# Editing a minibinder against a phasin family protein

A lone tyrosine sits among the methionines, phenylalanines and alanines of a long, mostly helical binding site. The target that carries it is a phasin family protein from Oceanospirillaceae, and the design is an 81-residue minibinder with two helices.

Target sequence: MQDTILTAFTEQAKTMYAPMAKFNSLFVENMEKMTDFQLNAIKSYAEMGLDQMKKASDIKDAESMRSFTSAQAEAASALNKKIMEDAKTFSDMALEFKAQVESIMEEARTTAATTATTAKPATKTTAKTAA

Starting design: SGAFFFLSGEGFEEDARRVVDEFFDLPRDFRRRPVRIVLGFFDAALRILDRLERRVGDDDPELAALIRAAKRSIRRRAAAL

Predicted starting complex, target first:
Amino acid sequence: MQDTILTAFTEQAKTMYAPMAKFNSLFVENMEKMTDFQLNAIKSYAEMGLDQMKKASDIKDAESMRSFTSAQAEAASALNKKIMEDAKTFSDMALEFKAQVESIMEEARTTAATTATTAKPATKTTAKTAA
Amino acid sequence: SGAFFFLSGEGFEEDARRVVDEFFDLPRDFRRRPVRIVLGFFDAALRILDRLERRVGDDDPELAALIRAAKRSIRRRAAAL
Repeated sequence: MQDTILTAFTEQAKTMYAPMAKFNSLFVENMEKMTDFQLNAIKSYAEMGLDQMKKASDIKDAESMRSFTSAQAEAASALNKKIMEDAKTFSDMALEFKAQVESIMEEARTTAATTATTAKPATKTTAKTAA
Repeated sequence: SGAFFFLSGEGFEEDARRVVDEFFDLPRDFRRRPVRIVLGFFDAALRILDRLERRVGDDDPELAALIRAAKRSIRRRAAAL
């Protein structure tokens, strides 16, 4: 009786803390992944912009001006497309993280239900003494 | 009363969801920084072209016209962001 009650309490405590630990680990892992992605994307945008600044410094006549104008139009289009694609990739990463969190919550709910069933106290039957 | 064995899970779920939403508020915060960077480069390009246009003056009308056209195009792209 007392050992069964202690076991039930211990299992209930595990049910409460296990999903928190899984969430914290998952959060750190996804935060690193998404942060690295965002930083690499920003670096790429800056490199494209700096490349255009280098080309601008070479302008010296109508021909080089036309070349710069054409390169600028292409770079602006490519940059806009990359920003849109990167935003989608970032959103997909965030949605995947949310799905992983939902999976942890479902597992926690299932584990709690199983633990409650296993730890269910024996039904106390009040014995009637007829004699 | 078996439902109440999971009480902390429900509160944790709401807290976890709030943390996710707050930290990765899709897609609002992601786009602001890249756009600001791009606008900075457009502004830098406009400044370079302004300086070149002043240096060219009336000495090369074709180049001056091309510079003005490029500045209009860059301003249009910046406004579209």

Every structure and every effect on binding here comes from a computer prediction, and none has been measured.

## Trial 1

Would L63F tighten or loosen the predicted grip on the target?

Loosen it, so the starting design stays. In the binder's second helix, L63 rests against target D61 and M65. The variant cannot be placed reliably, so contacts do not explain the loss.

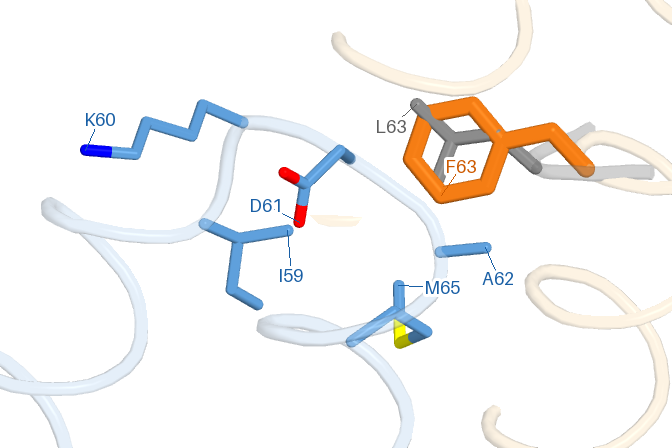
L63F beside target D61 and M65, with the old side chain gray, the new one orange and target residues blue. Each close-up shows one of several predicted models, with close polar atoms joined by dashes; the text counts only contacts that most of the models share.

## Trial 2

Do F42M and I48R improve predicted binding, or are they a liability?

They improve it, and both are carried forward. In the binder's first helix, M42 only grazes target Q72 and A76, whereas F42 sits against A76. Binder R48 keeps isoleucine's contact with target A56 and reaches S57, a polar neighbor that may suit arginine. Binder I67 also gains target M65. Neither edit can be credited alone.

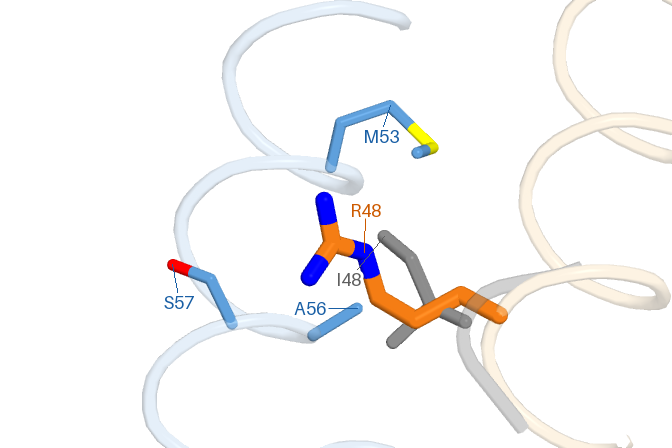
I48R with target M53, A56 and S57.

## Trial 3

Do F41E and L52I make a better, worse or equivalent binder?

A far worse one, as modelled, with no dependable pose. Binder F41 covers target A46, G49, L50 and M53, while binder L52 meets target I59. Burying glutamate on a nonpolar patch is a plausible cost, though the reshaped side chain at 52 may contribute.

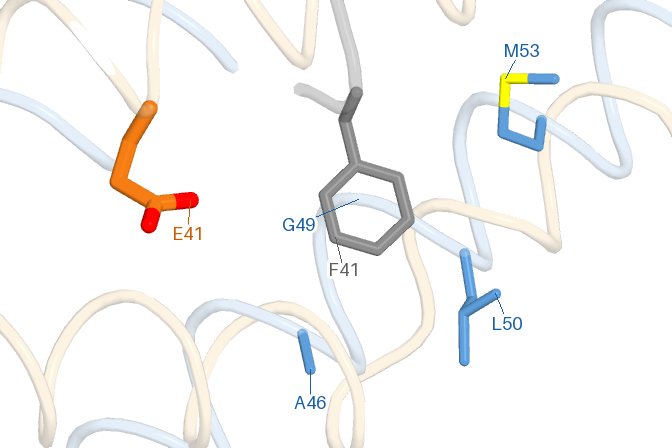
F41E, laid onto the earlier design's pose, with target A46, G49, L50 and M53.

## Trial 4

Is it correct to expect F41R to outperform the best design so far?

No, it is predicted to underperform badly, and its placement is uncertain. This edit isolates binder F41. Its flat ring probably suits the shallow surface at target A46 and G49, flanked by L50 and M53, where a charge of either sign would lack a partner.

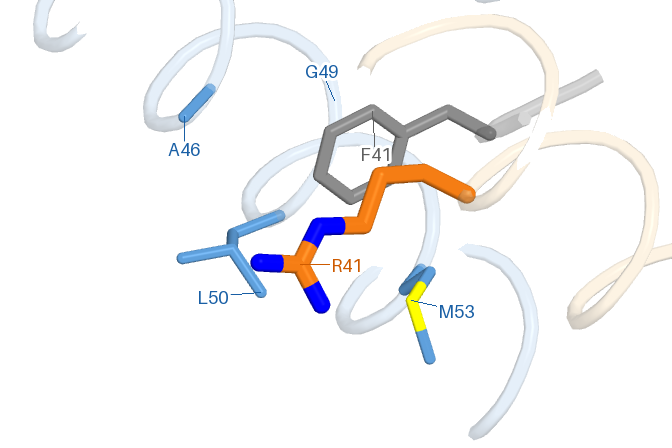
F41R with target A46, G49, L50 and M53.

## Trial 5

Do F4L, D21Q and E62L tend to improve or spoil binding?

They spoil predicted binding severely, leaving no trustworthy pose. Binder F4, in a loop, has no stable contact, but binder D21 and E62 form salt bridges with target K98 and R66, respectively. Losing both acids may be the cause, although the edits are not separated.

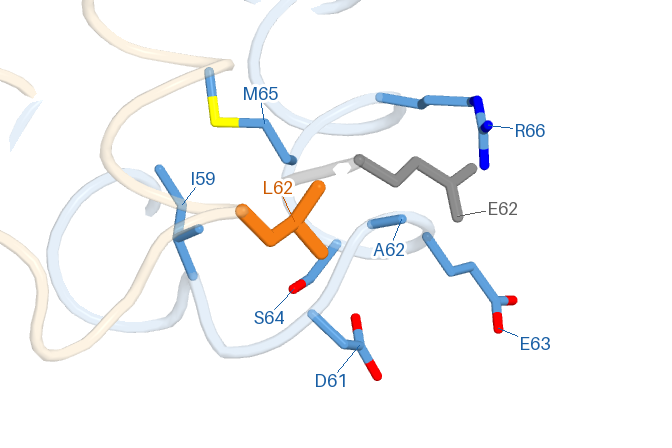
E62L, laid onto the earlier design's pose, near target A62, M65 and R66.

## Trial 6

Would L63N and L66F tighten or loosen the grip?

Loosen it greatly, in the prediction, and the binder finds no settled position. Both leucines lean on target M65, with L63 also meeting target D61, and L66 meeting target A62 and R66. A polar amide and a bulkier ring may together disrupt that fit.

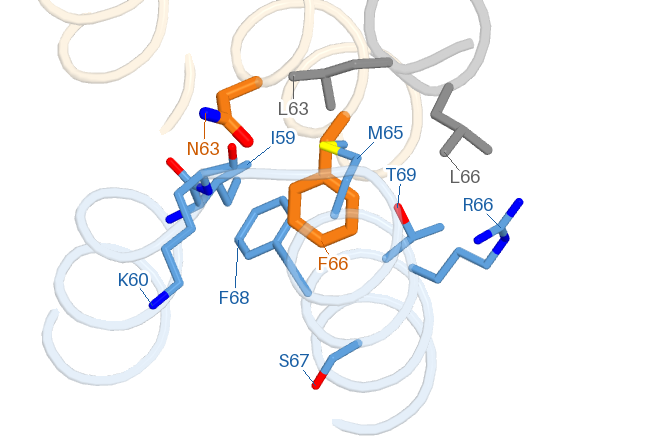
L66F and L63N, laid onto the earlier design's pose, near target I59, M65, R66 and T69.

## Trial 7

Does L66Q improve binding, or is it a liability?

It is a predicted liability, and the new contacts cannot be trusted. Binder L66 lies against target A62, M65 and R66. Glutamine is similar in size but polar, which suggests that this spot favors a hydrocarbon side chain.

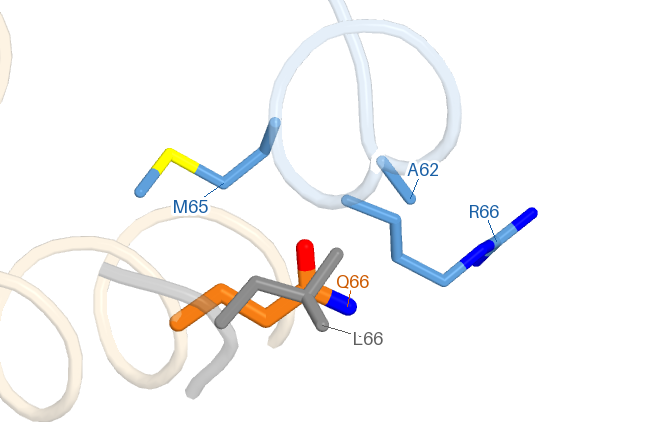
L66Q with target A62, M65 and R66.

## Trial 8

Does P34L give a better, worse or equivalent binder?

A far better one, by prediction, and the edit is kept. Binder P34 touches target Y45 and I83, while L34 retains only Y45. Nearby, binder F30 gains target F37 and A41, and binder R31 gains target A87. Proline cannot donate a backbone hydrogen bond, so replacing it probably lets the first helix seat those neighbors more closely.

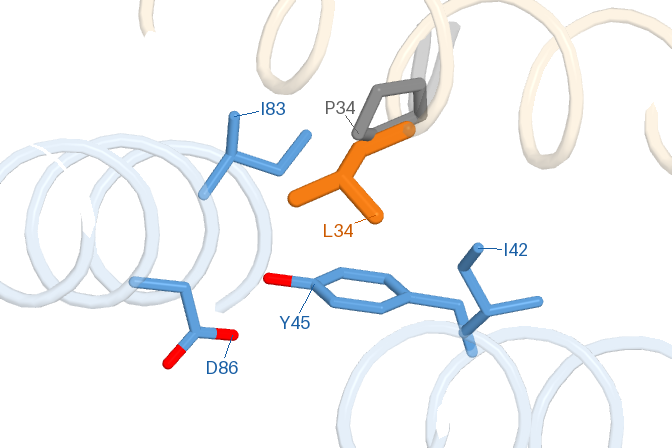
P34L with target I42, Y45, I83 and D86.

## Trial 9

Is it correct that a variant with F12R, F23Q and F30Q outperforms the best design so far?

No, its computed binding is far worse, with no reliable pose. Binder F12 lies on target P19, M20, F23 and M105. Binder F23 meets target F27, M31, M34 and F97, and binder F30 nestles among target residues including F37 and F90. Polar replacements presumably forfeit much of this nonpolar burial, though each edit's share is unknown.

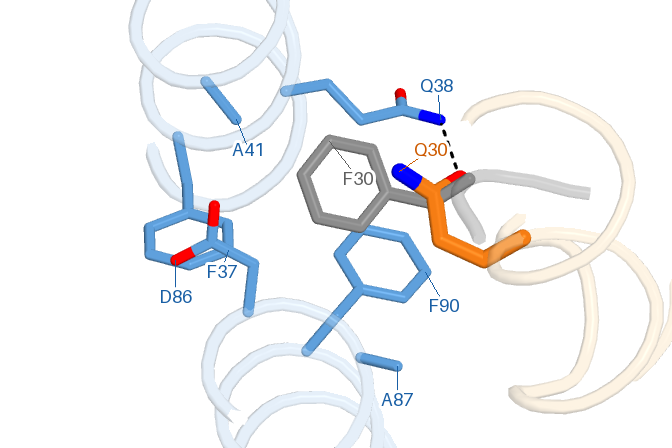
F30Q with target F37, Q38, A41, D86, A87 and F90.

## Trial 10

Does F24L tend to improve or spoil binding?

It improves predicted binding and joins the best design so far. At this stage binder F24 contacts target L95 and K98, and leucine keeps both while adding A94. Binder V19 gains target F97, while binder A16 loses target M105. The smaller nonpolar side chain may sit more snugly against this target helix.

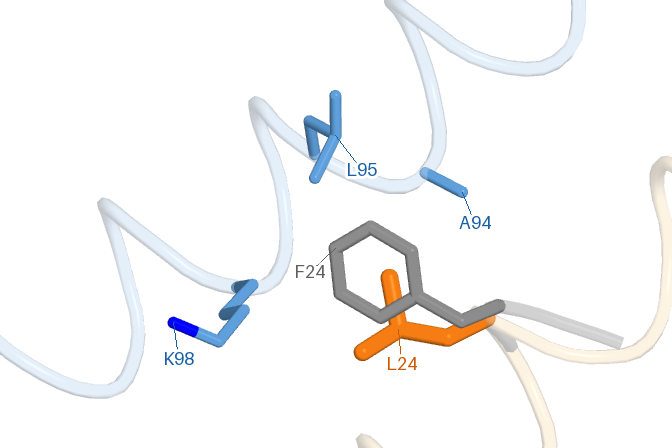
F24L with target A94, L95 and K98.

## Trial 11

Would E62A tighten or loosen the modelled grip?

Neither, likely, so it is not kept. The binder loses its contact with target A62 and its salt bridge to target R66. That bridge appears dispensable here, so its loss alone is an unlikely explanation for trial 5.

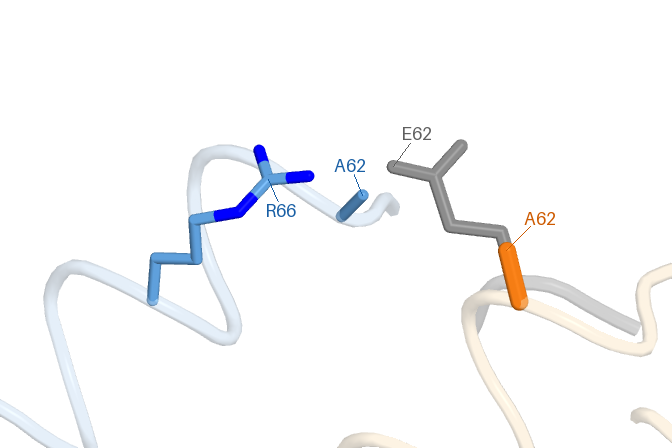
Binder edit E62A with target A62 and R66.

## Trial 12

Do L63F and R77Y improve binding, or are they a liability?

The pair is predicted to be neutral and is set aside. Binder F63 keeps target D61 and M65 and adds I59, K60 and A62. Binder Y77 touches target A73 and A76 just as arginine does, while binder L49 loses target F68. Broader contact need not bring a gain.

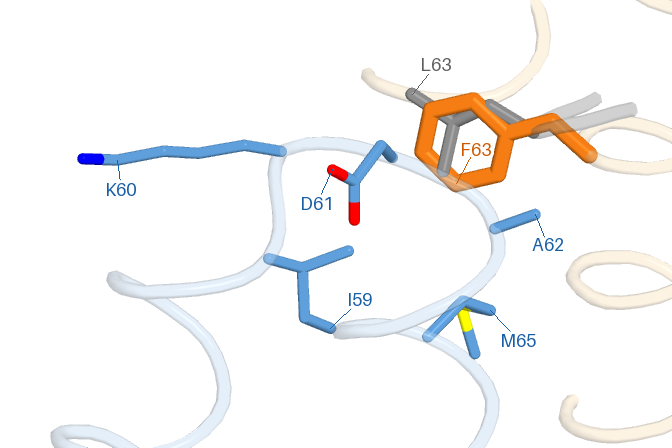
L63F with target I59, K60, D61, A62 and M65.

## Trial 13

Is the F4W variant a better, worse or equivalent binder?

Equivalent, as computed, so F4 stays. This binder loop residue now touches target F27, and tryptophan makes no lasting contact, suggesting that the position contributes little.

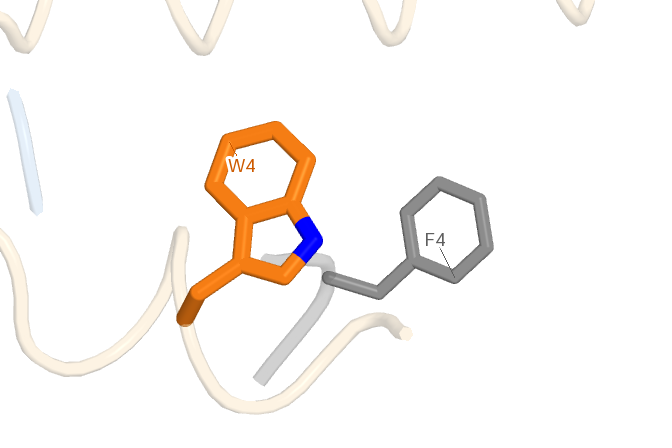
F4W, with the old binder laid onto the new pose and no target residue near enough to draw.

## Trial 14

Is it correct to expect D25E with L63F to outperform the best design so far?

No, predicted performance is on par, and neither edit is kept. Neither acid at binder position 25 holds a target contact, and F63 again spreads over target I59 to A62 and M65. Given trial 1, tolerance for this ring seems to depend on the rest of the binder.

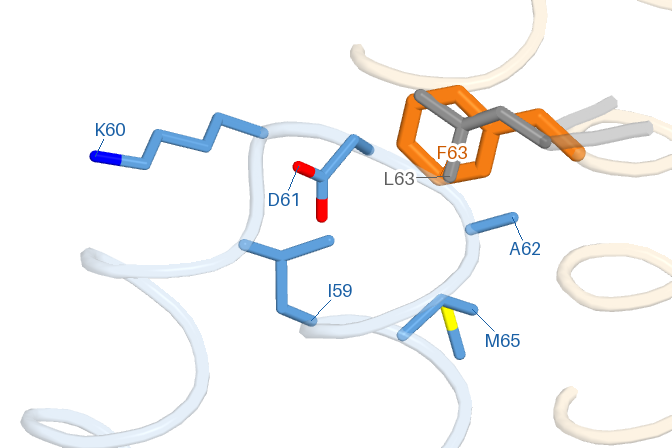
L63F beside target I59, K60, D61, A62 and M65.

## Trial 15

Do M42Y, A45L and R77Y tend to improve or spoil binding?

They improve it in the prediction, and all are carried forward. Binder A45 scarcely reaches target M53, whereas L45 presses against Q52, M53 and F68. Binder M42 skims target L79, and Y42 brushes Q72 and A76 as well. Binder Y77 keeps target A73 and A76, and binder P27 gains target A94. Leucine filling a gap is an attractive explanation, but no variant isolates it.

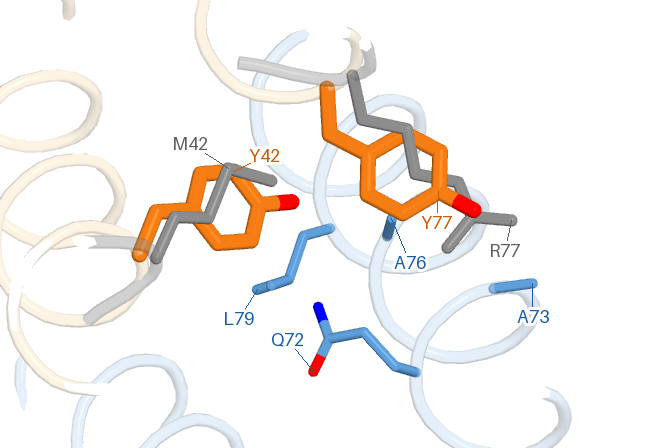
R77Y and M42Y with target Q72, A73, A76 and L79.

## Trial 16

Would A44G tighten or loosen the predicted grip?

Neither, likely, and alanine stays. Without its methyl group, binder position 44 only grazes target M53. Binder L45 may already cover that methionine well enough.

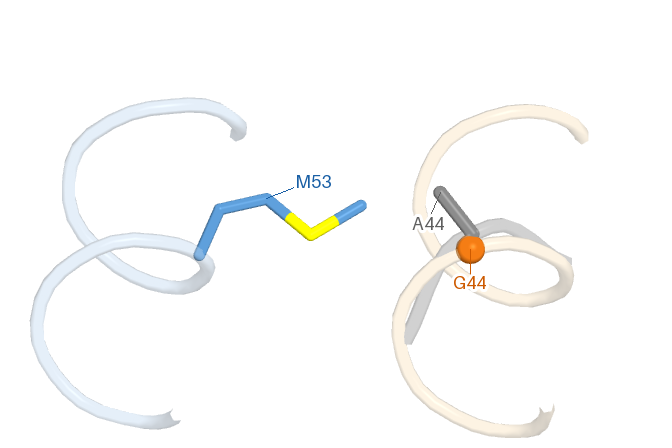
A44G with target M53.

## Trial 17

Do L7F and V19A improve binding, or are they a liability?

They are computed to be neutral and are not kept. In the binder's loop, F7 firms up leucine's faint contact with target M20 but no longer brushes M16. Binder A19 keeps target F23 and F27 but loses F97. The effects may cancel, or both may be small.

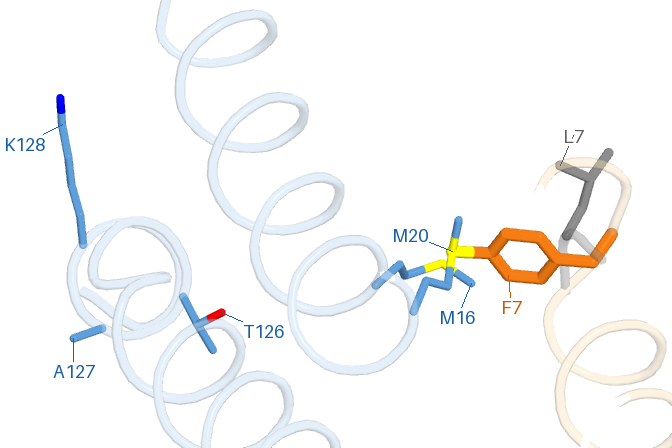
L7F near target M16 and M20.

## What this target wants

The best design overall comes from trial 15. It carries F24L, P34L, F42Y, A45L, I48R and R77Y, and is predicted to bind far better than the start, with a confidently modelled interface.

Final design: SGAFFFLSGEGFEEDARRVVDEFLDLPRDFRRRLVRIVLGFYDALLRRLDRLERRVGDDDPELAALIRAAKRSIRRYAAAL

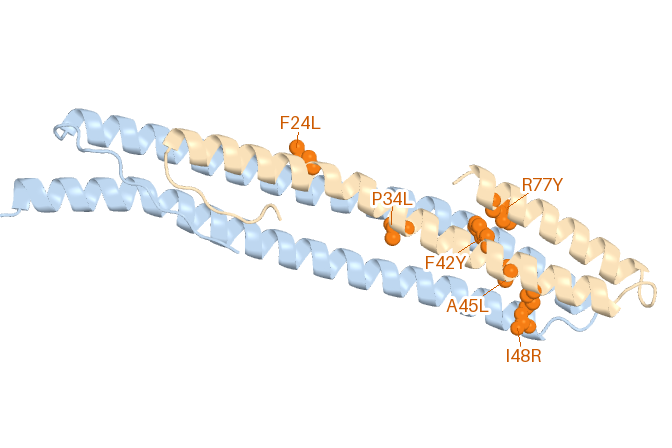
The whole final complex, with the target pale blue, the binder pale orange and side chains that differ from the start as orange spheres.

The predictions favor a long first helix with a nonpolar face. Binder F41 is the clearest case for a ring, and F12, F23 and F30 are supported as a group. Leucine is favored at binder position 24, near target A94 and L95, and at 34, against target Y45. Binder Y42, L45, R48 and Y77 are supported only in combination with other edits. On the second helix, leucines at 63 and 66 suit the surface around target M65.

The predictions argue against proline at binder position 34, charge at 41, a polar side chain at 66, and making 12, 23 and 30 polar together. They are largely indifferent to a bigger ring at 4, the methyl group at 44 and the salt bridge from 62.